The target was an antibiotic biosynthesis monooxygenase from Betaproteobacteria, possibly a single domain of it: MITATFIFDKKQFDDQFHALDKLIADAARASTDYLGEETWENPTSGRISTVYYWRTEIGLRELMVNPHHLEAKRRYSEWLSGYRVEIAKVLRCYGDGLLSSTVELSEMITTA

The starting binder was a nanobody: EVQLVESGGGLVQAGGSLRLSCVASGIDISDNLMAWYRQPPGNERDWVATILGSSIYYADSVKGRFTVSRDNAKNTLYLQMNSLEPEDTATYYCWDFDRDIWGQGTLVTVSS

Predicted complex (target, then binder):
Amino acid sequence: MITATFIFDKKQFDDQFHALDKLIADAARASTDYLGEETWENPTSGRISTVYYWRTEIGLRELMVNPHHLEAKRRYSEWLSGYRVEIAKVLRCYGDGLLSSTVELSEMITTA
Amino acid sequence: EVQLVESGGGLVQAGGSLRLSCVASGIDISDNLMAWYRQPPGNERDWVATILGSSIYYADSVKGRFTVSRDNAKNTLYLQMNSLEPEDTATYYCWDFDRDIWGQGTLVTVSS
């Protein structure tokens, strides 16, 4: 399992941002490797962290080369005042199974 | 000081060939998402091709005529352009996705 964590400070989101974001999200959800996403916001700074979950690197690579994703990357300064992306391989995932989630992690979580 | 430097542009007759180079310094481009773009005179910058790892993707207008390759030992991205047409006249740029940096461009002029 691979995570891509997108951390950013929002400047402004216009209609062009929302249209492009939808196209990218649709492409991601069409992949059999896409497991979902979780979004976190720091209530003091407003900084947003979205963690995208991928079964394998293949699906993530296909999204990265998508022309809509490349356009968004090229135009990021129109909408963001700063960002970074961290791509990581998940070595283990465990918990008590009590957190509700929109991400399909059931195959990956080891429970007591 | 991260830089991308394109070279190999020039004047060529229709049907001819050119090989463009993009030499990276201050950054290792091995396995990175790299792309070629072109800007025809008086027009927007158009996507030409993308390389990510061993996967290569082409715009329909250049497919079968252009070939991207990467020499990791020389930290260099190449664009081999065959069967050139006047419509291929443009300034060609290389782009590094992770750092969002562009080269200065190299001009290709295809005469009929």
């Amino acid at each position: 399992m691979i995570t891509a964590t997108f951390i950013f400070d929002k400047k402004q989101f216009d209609d062009q941002f929302h249209a492009l974001d939808k196209l990218i999200a649709d492409a991601a959800r069409a992949s059999t490797d896409y497991l979902g996403e979780e979004t976190w916001e720091n209530p003091t700074s407003g900084r947003i962290s979205t963690v995208y979950y991928w079964r394998t690197e293949i699906g993530l690579r296909e999204l990265m080369v998508n022309p809509h994703h490349l356009e968004a990357k090229r135009r990021y300064s129109e909408w963001l005042s700063g960002y970074r992306v961290e791509i990581a391989k998940v070595l283990r995932c465990y918990g008590d199974g009590l957190l509700s989630s929109t991400v399909e992690l059931s195959e990956m979580i080891t429970t007591a | 000081e991260v830089q991308l430097v394109e070279s190999g542009g020039g004047l060529v007759q229709a049907g001819g060939s050119l090989r463009l180079s993009c030499v990276a310094s201050g950054i290792d481009i091995s396995d990175n998402l790299m792309a070629w773009y072109r800007q025809p005179p008086g027009n927007e910058r158009d996507w030409v091709a993308t390389i990510l790892g061993s996967s290569i993707y082409y715009a329909d207008s250049v497919k079968g005529r252009f070939t991207v390759s990467r020499d990791n030992a020389k930290n260099t991205l190449y664009l081999q352009m065959n069967s050139l047409e006047p419509e291929d006249t443009a300034t060609y740029y290389c782009w590094d996705f992770d750092r969002d940096i562009w080269g200065q461009g190299t001009l290709v002029t295809v005469s009929s």

The site was a helical surface of the target, where the hydrophobic Met64, Val65 and Leu70 lay among Arg61, His69, Lys73 and Arg74. From the binder, Leu33 in CDR1 packed against all of those hydrophobic residues, while Thr50, Leu52 and Tyr57 in CDR2 gathered around Val65. Trp95 and Phe97 in CDR3 covered the target's Leu70 and Lys73, and the framework's Trp102 met its Arg74.

Residues are numbered sequentially along each chain, not by an antibody scheme, and all mutations were in the binder. Both the structures and the effects on binding were computed predictions, not measurements.

## Trial 1: L52F

L52F gave a predicted gain over the starting design. Leu52 had packed against the target's Arg61 and Val65; phenylalanine kept both and also reached Met64. An aromatic ring offers a broad face to a methionine or an arginine's hydrocarbon stem, and the extra coverage probably helped here. This variant became the current lead.

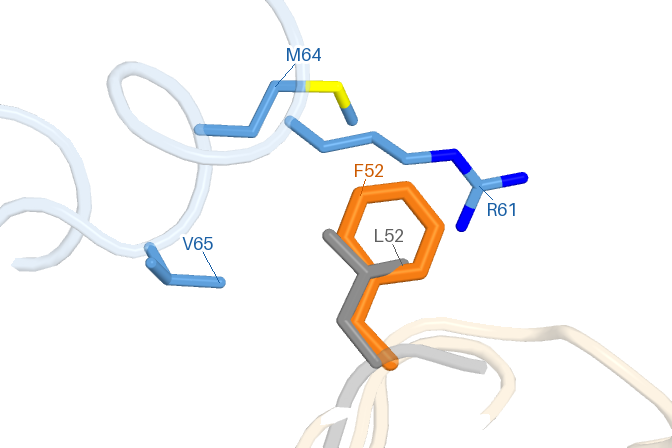
L52F beside the target's Arg61, Met64 and Val65, with the old side chain gray, the new one orange and target residues blue. Dashes in these pictures mark polar contacts in a single prediction; the text follows the consensus of the predictions, so the two can differ.

## Trial 2: F52Q

The F52Q variant was expected to be a much weaker binder than the current lead. It had no reliable pose, so its contacts could not be read. This lead may have depended on the ring's packing against the target's Arg61, Met64 and Val65. Phe52 stayed.

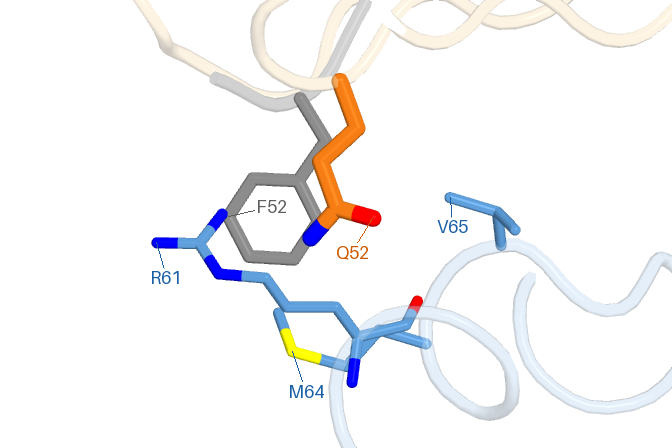
F52Q with the target's Arg61, Met64 and Val65.

## Trial 3: L33Y

L33Y brought a large predicted loss. Leu33 had sat against the target's Met64, Val65 and Leu70, whereas the tyrosine variant could not be placed with confidence. A long, rigid ring plausibly did not fit that hydrophobic patch as leucine had, and the mutation was dropped.

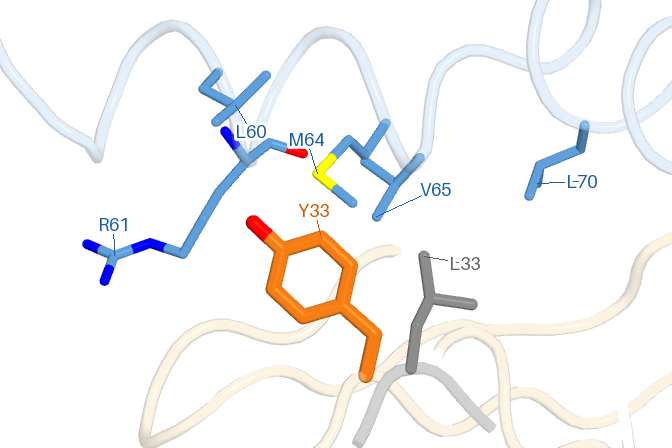
L33Y amid the target's Leu60, Arg61, Met64, Val65 and Leu70.

## Trial 4: D100Y

With D100Y, the design was expected to be a far weaker binder. Asp100 in CDR3 had only grazed the target's Lys73 and Tyr76, yet its replacement left the binding mode uncertain. Such light contacts explain little, although a bulky ring may have disturbed the loop. Asp100 was retained.

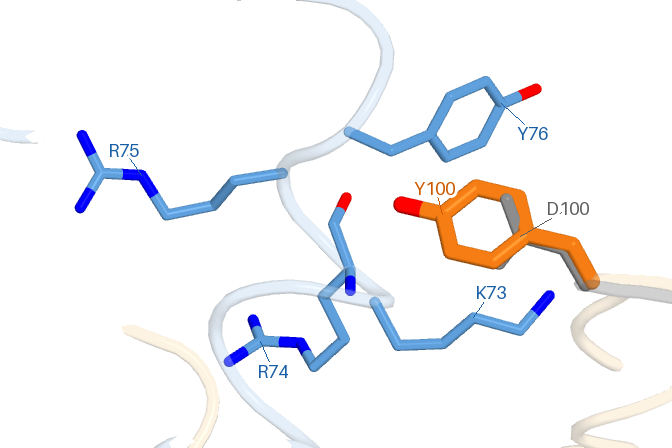
D100Y laid onto the earlier design's pose, near the target's Lys73, Arg74, Arg75 and Tyr76.

## Trial 5: L33F

A large predicted loss followed L33F. As with tyrosine, no dependable pose emerged in place of leucine's fit against the target's Met64, Val65 and Leu70. Phenylalanine lacks tyrosine's hydroxyl, so the ring's size and shape were the likelier problem. The current lead kept Leu33.

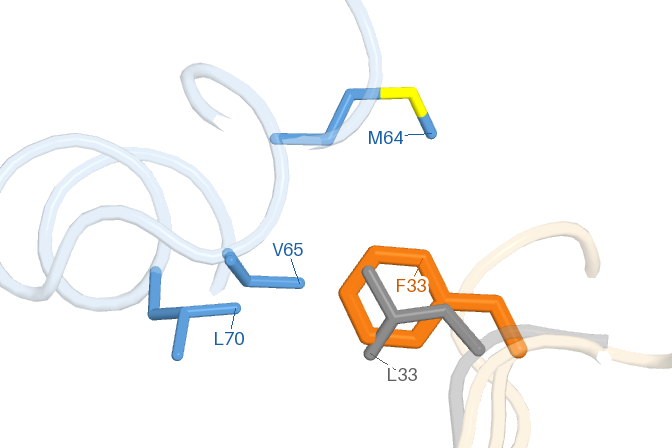
L33F against the target's Met64, Val65 and Leu70.

## Trial 6: F52E

F52E was expected to make a much weaker binder. Glutamate could in principle pair with the target's Arg61, but no trustworthy pose showed it doing so. As with glutamine, nothing appeared to make up for the ring's packing on Arg61, Met64 and Val65, and the mutation was discarded.

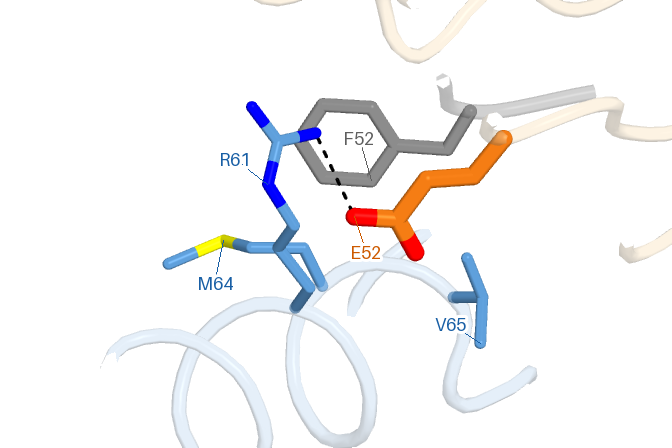
F52E near the target's Arg61, Met64 and Val65.

## Trial 7: F97L

The result of F97L was a large predicted loss. Phe97 had packed against the target's Met64, His69, Leu70 and Lys73, and its backbone had hydrogen-bonded to Lys73. The leucine variant had no well-defined placement, suggesting that a smaller hydrophobic group could not span that surface. Phe97 remained.

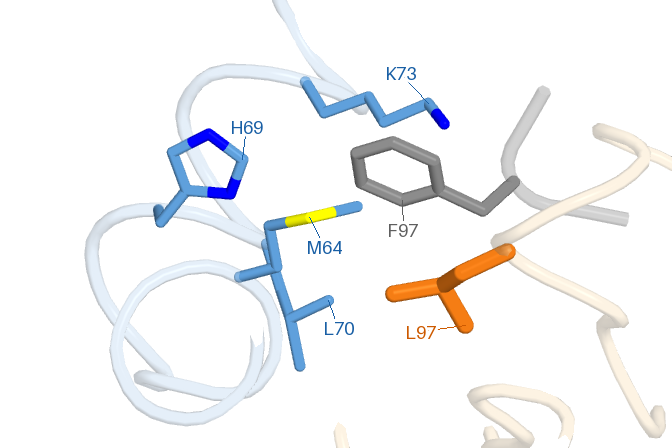
F97L among the target's Met64, His69, Leu70 and Lys73.

## Trial 8: D100E

D100E produced a design expected to be a weaker binder. Where aspartate had hardly met the target, the longer glutamate packed against its Lys73, Tyr76 and Tyr83, formed a salt bridge with the lysine and hydrogen-bonded to the tyrosines. These contacts do not explain the loss. Ordering a flexible side chain and stripping away its water may have cost more than they returned. Asp100 stayed.

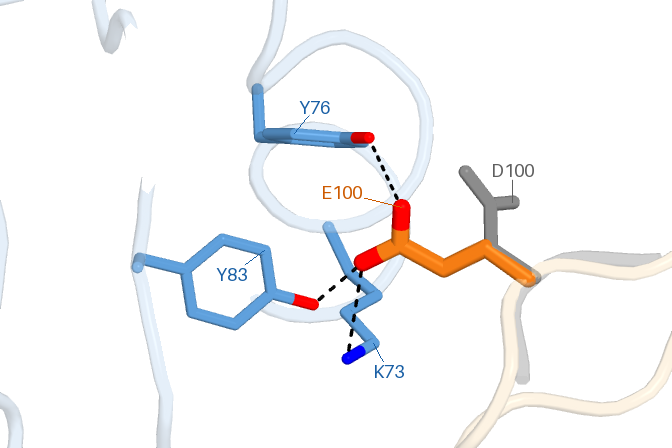
D100E with the target's Lys73, Tyr76 and Tyr83.

## Trial 9: L33M

For L33M, the outcome was a predicted loss. Methionine held the target's Met64 and Val65 but let go of Leu70. The binder's Trp95 also lost Leu70, while its Trp47 picked that residue up. Leucine's compact, branched shape apparently filled this patch better than either a straight chain or a ring, and it was kept.

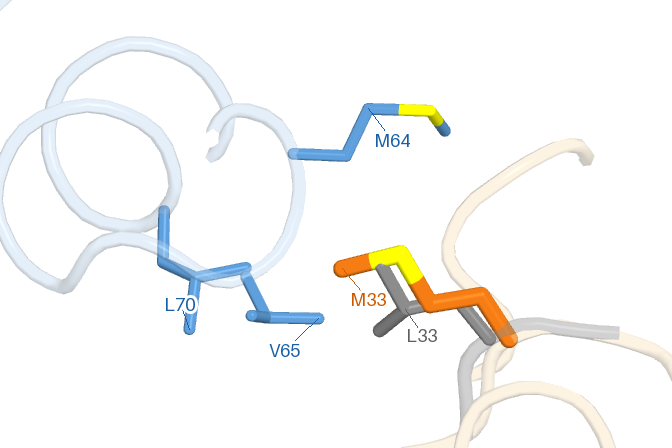
L33M beside the target's Met64, Val65 and Leu70.

## Trial 10: Y57A

The Y57A variant was expected to be a much stronger binder. Alanine still touched the target's Val65, as tyrosine had, but its neighbors rearranged. The binder's Ser55 gained packing on Arg61 and Val65, while its Leu33 and Phe52 lost contact with Val65. Removing the ring may have let CDR2 settle more comfortably against the helix. This design, carrying L52F+Y57A, became the current lead.

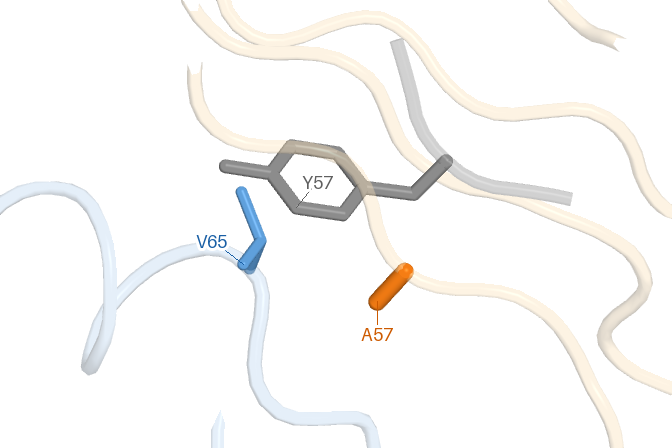
Y57A next to the target's Val65.

## Trial 11: T50V

T50V left predicted binding essentially unchanged. Valine has nearly threonine's shape, with a methyl in place of the hydroxyl, and it packed on the same target residues, Val65 and Leu70. The binder's Ala57 slipped off Val65. Threonine's hydroxyl therefore seemed to offer no net advantage, and the current lead stood.

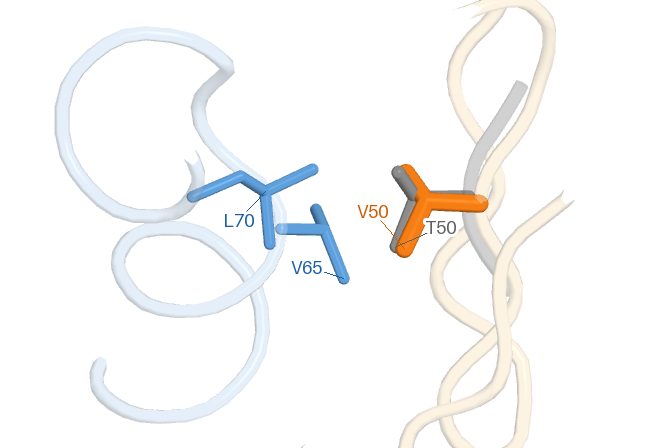
T50V with the target's Val65 and Leu70.

## Trial 12: F97L

Tried on the lead containing Ala57, F97L again gave a large predicted loss. This time the pose was interpretable. Leucine packed on the target's Leu70 and Lys73, but phenylalanine's contacts with Met64 and His69 were gone, as was the backbone hydrogen bond to Lys73. The ring probably both covered the surface and helped position the loop, so Phe97 was preserved.

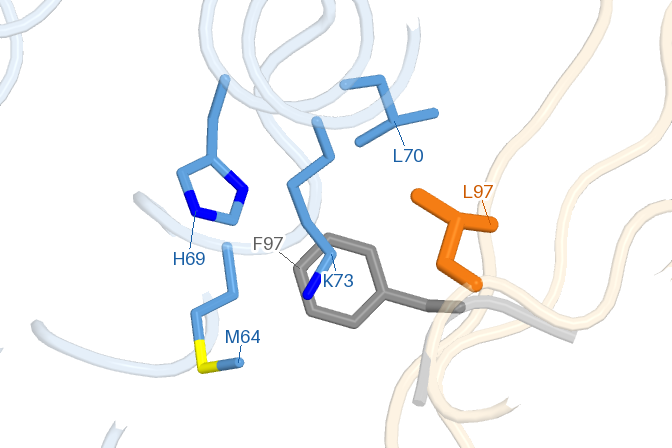
F97L shown with the target's Met64, His69, Leu70 and Lys73.

## Trial 13: T50S

A predicted gain came from T50S. Serine gave up threonine's contact with the target's Leu70, kept the packing on Val65 and formed a hydrogen bond to Val65's backbone. The backbone of the binder's Asp98 also gained a hydrogen bond to Lys73. Without the methyl, the hydroxyl was presumably freer to find a partner. The current lead now carried L52F+Y57A+T50S.

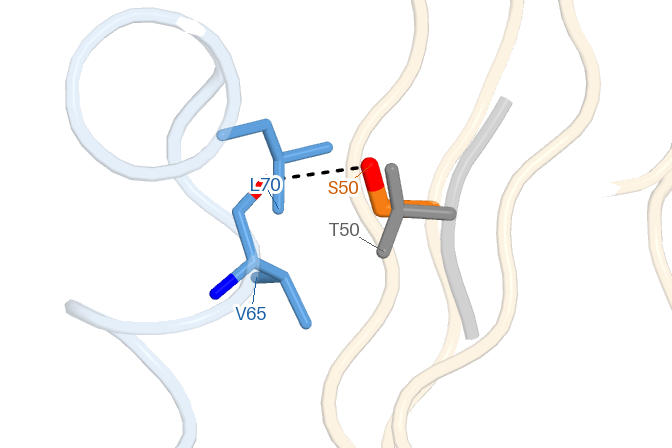
T50S near the target's Val65 and Leu70.

## Trial 14: S50Y

S50Y was expected to yield a far weaker binder. Tyrosine still packed on the target's Val65 but lacked serine's hydrogen bond. The binder's Trp47 lost Pro67, and its Ser55 lost Arg61 and Glu62. New contacts from Phe52 to the target's Val65 and from Asp100 to its Tyr76 did not compensate. The ring probably pushed this part of the interface out of place, and Ser50 was retained.

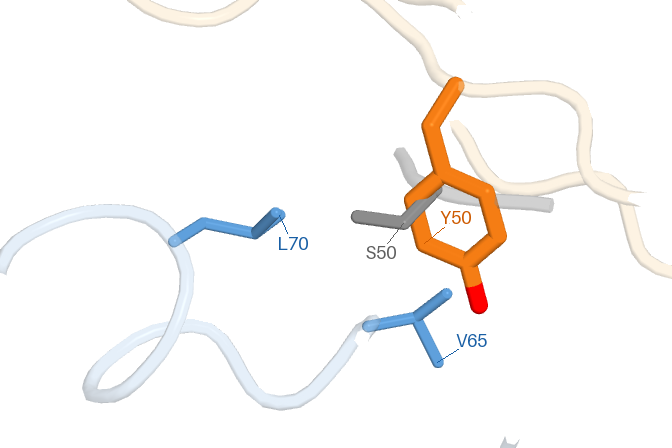
S50Y beside the target's Val65 and Leu70.

## Trial 15: D98E

Neither a predicted gain nor a loss came of D98E. Both residues hydrogen-bonded to the target's Lys73 through their backbone, which likely explains why a longer side chain made little difference. The current lead kept Asp98.

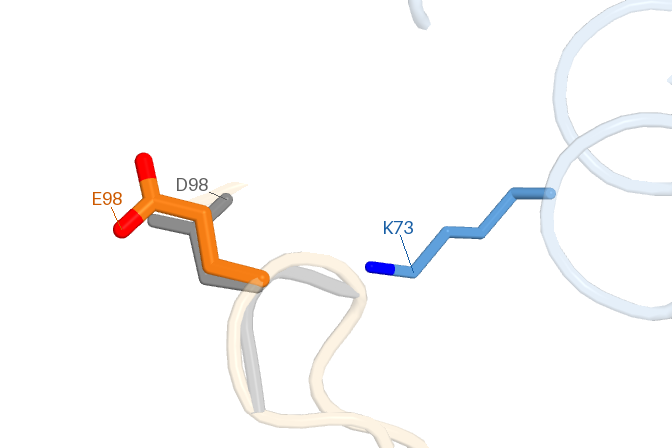
D98E with the target's Lys73.

## Trial 16: F52M

The F52M variant was expected to bind about as well as the current lead. Methionine reproduced the ring's packing on the target's Arg61 and Met64, though the salt bridge from the binder's Asp31 to Arg61 disappeared. A flexible hydrophobic chain apparently sufficed here, but it offered no reason to replace Phe52.

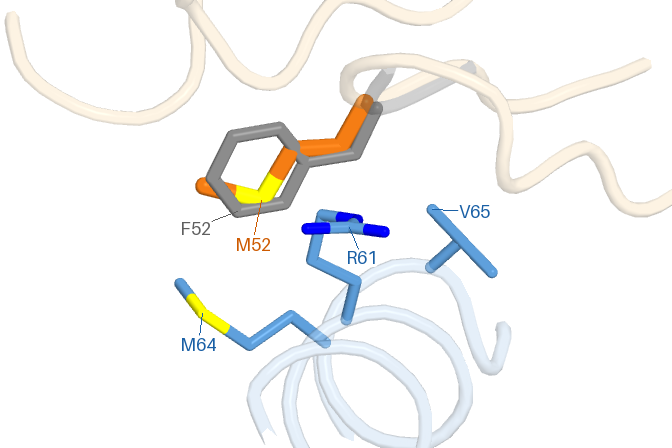
F52M against the target's Arg61, Met64 and Val65.

## Trial 17: L33Y

Repeated on the current lead, L33Y caused a large predicted loss. Leu33 had been packing against the target's Met64, Val65 and Leu70, and tyrosine once more left the binder without a credible pose. The smaller residues in CDR2 had seemingly not made room for a ring, so Leu33 stayed.

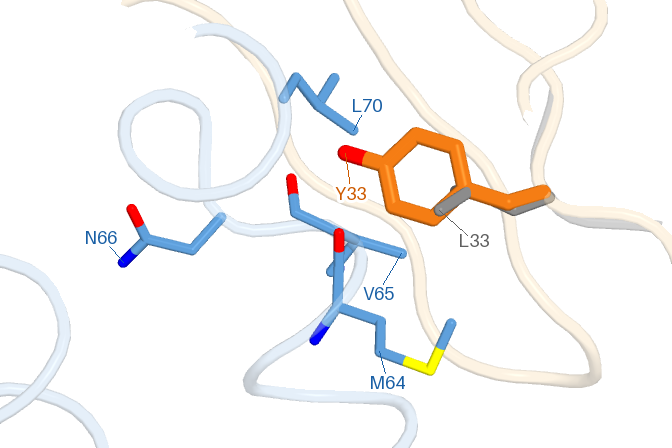
L33Y laid onto the earlier design's pose, with the target's Met64, Val65, Asn66 and Leu70.

## Trial 18: D100G

D100G made no appreciable difference to predicted binding. Aspartate had only brushed the target's Lys73, and glycine made no lasting contact. Elsewhere, the binder's Tyr37 gained Leu70 and its Asp31 lost the salt bridge to Arg61. Position 100 thus seemed to need no side chain, although larger ones had fared badly. The mutation was not adopted.

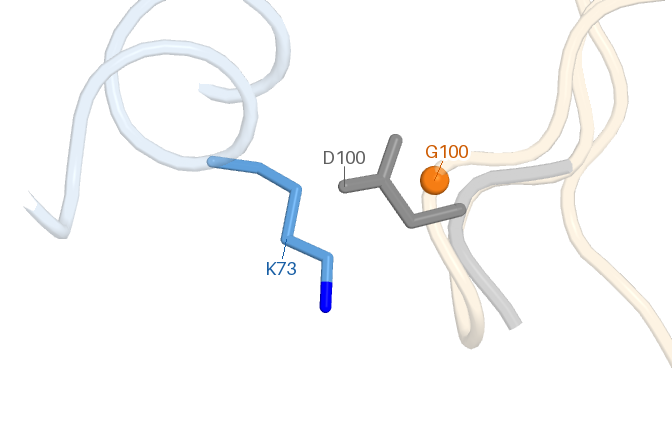
D100G near the target's Lys73.

## Trial 19: F52D

With F52D, predicted binding held roughly steady. Aspartate lost the ring's contact with the target's Met64 but packed on Arg61 and formed a salt bridge with it, perhaps an even trade. Glutamine and glutamate had been tested before Y57A and T50S, so either the surroundings or aspartate's shorter chain could account for the contrast. The current lead was unchanged.

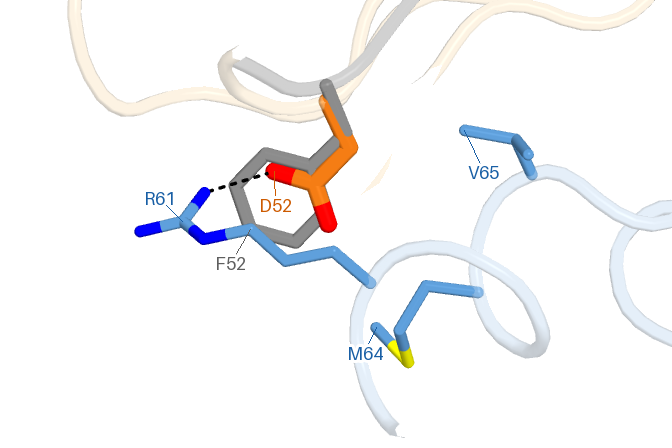
F52D with the target's Arg61, Met64 and Val65.

## The final design

The best design came from trial 13 and carried L52F+Y57A+T50S, all in CDR2. It had a confidently modelled interface and was expected to be a much stronger binder than the start.

Its sequence was: EVQLVESGGGLVQAGGSLRLSCVASGIDISDNLMAWYRQPPGNERDWVASIFGSSIAYADSVKGRFTVSRDNAKNTLYLQMNSLEPEDTATYYCWDFDRDIWGQGTLVTVSS

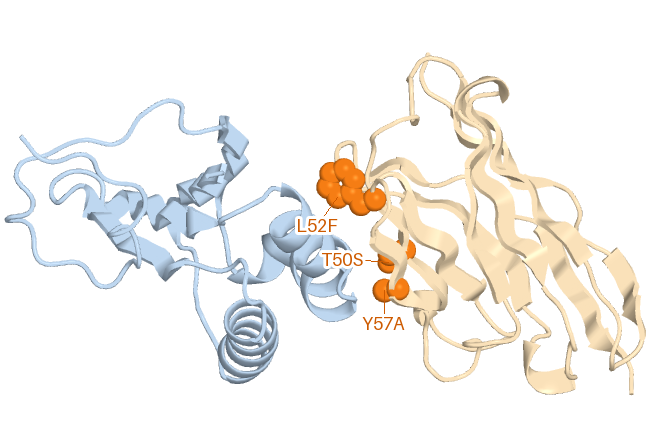
The whole final complex, with the target pale blue, the binder pale orange and the side chains that differ from the start as orange spheres.

## What this target wants

The predictions favor a closely fitted hydrophobic center, with the binder's Leu33 against the target's Met64, Val65 and Leu70, and its Phe97 across Met64, His69, Leu70 and Lys73. The binder's Trp95 and Trp102 extended the packing toward the target's Arg74, though neither was tested.

Near the target's Val65, the predictions favor small side chains: alanine at binder position 57, and at position 50 a serine that can hydrogen-bond to the target's backbone. Position 52 was more adaptable in the final setting, where phenylalanine or methionine packing on the target's Arg61 and Met64 did about as well as aspartate pairing with Arg61. Binder position 98 contributed through its backbone, and position 100 could do without a side chain.

The predictions argue against rings or methionine at binder position 33, leucine at 97, tyrosine at 50 or 57, and glutamate or tyrosine at 100. Glutamine and glutamate at 52 also warrant caution, though they were tried only on an early lead. Overall, a good fit appeared to matter more than added bulk or extra contacts.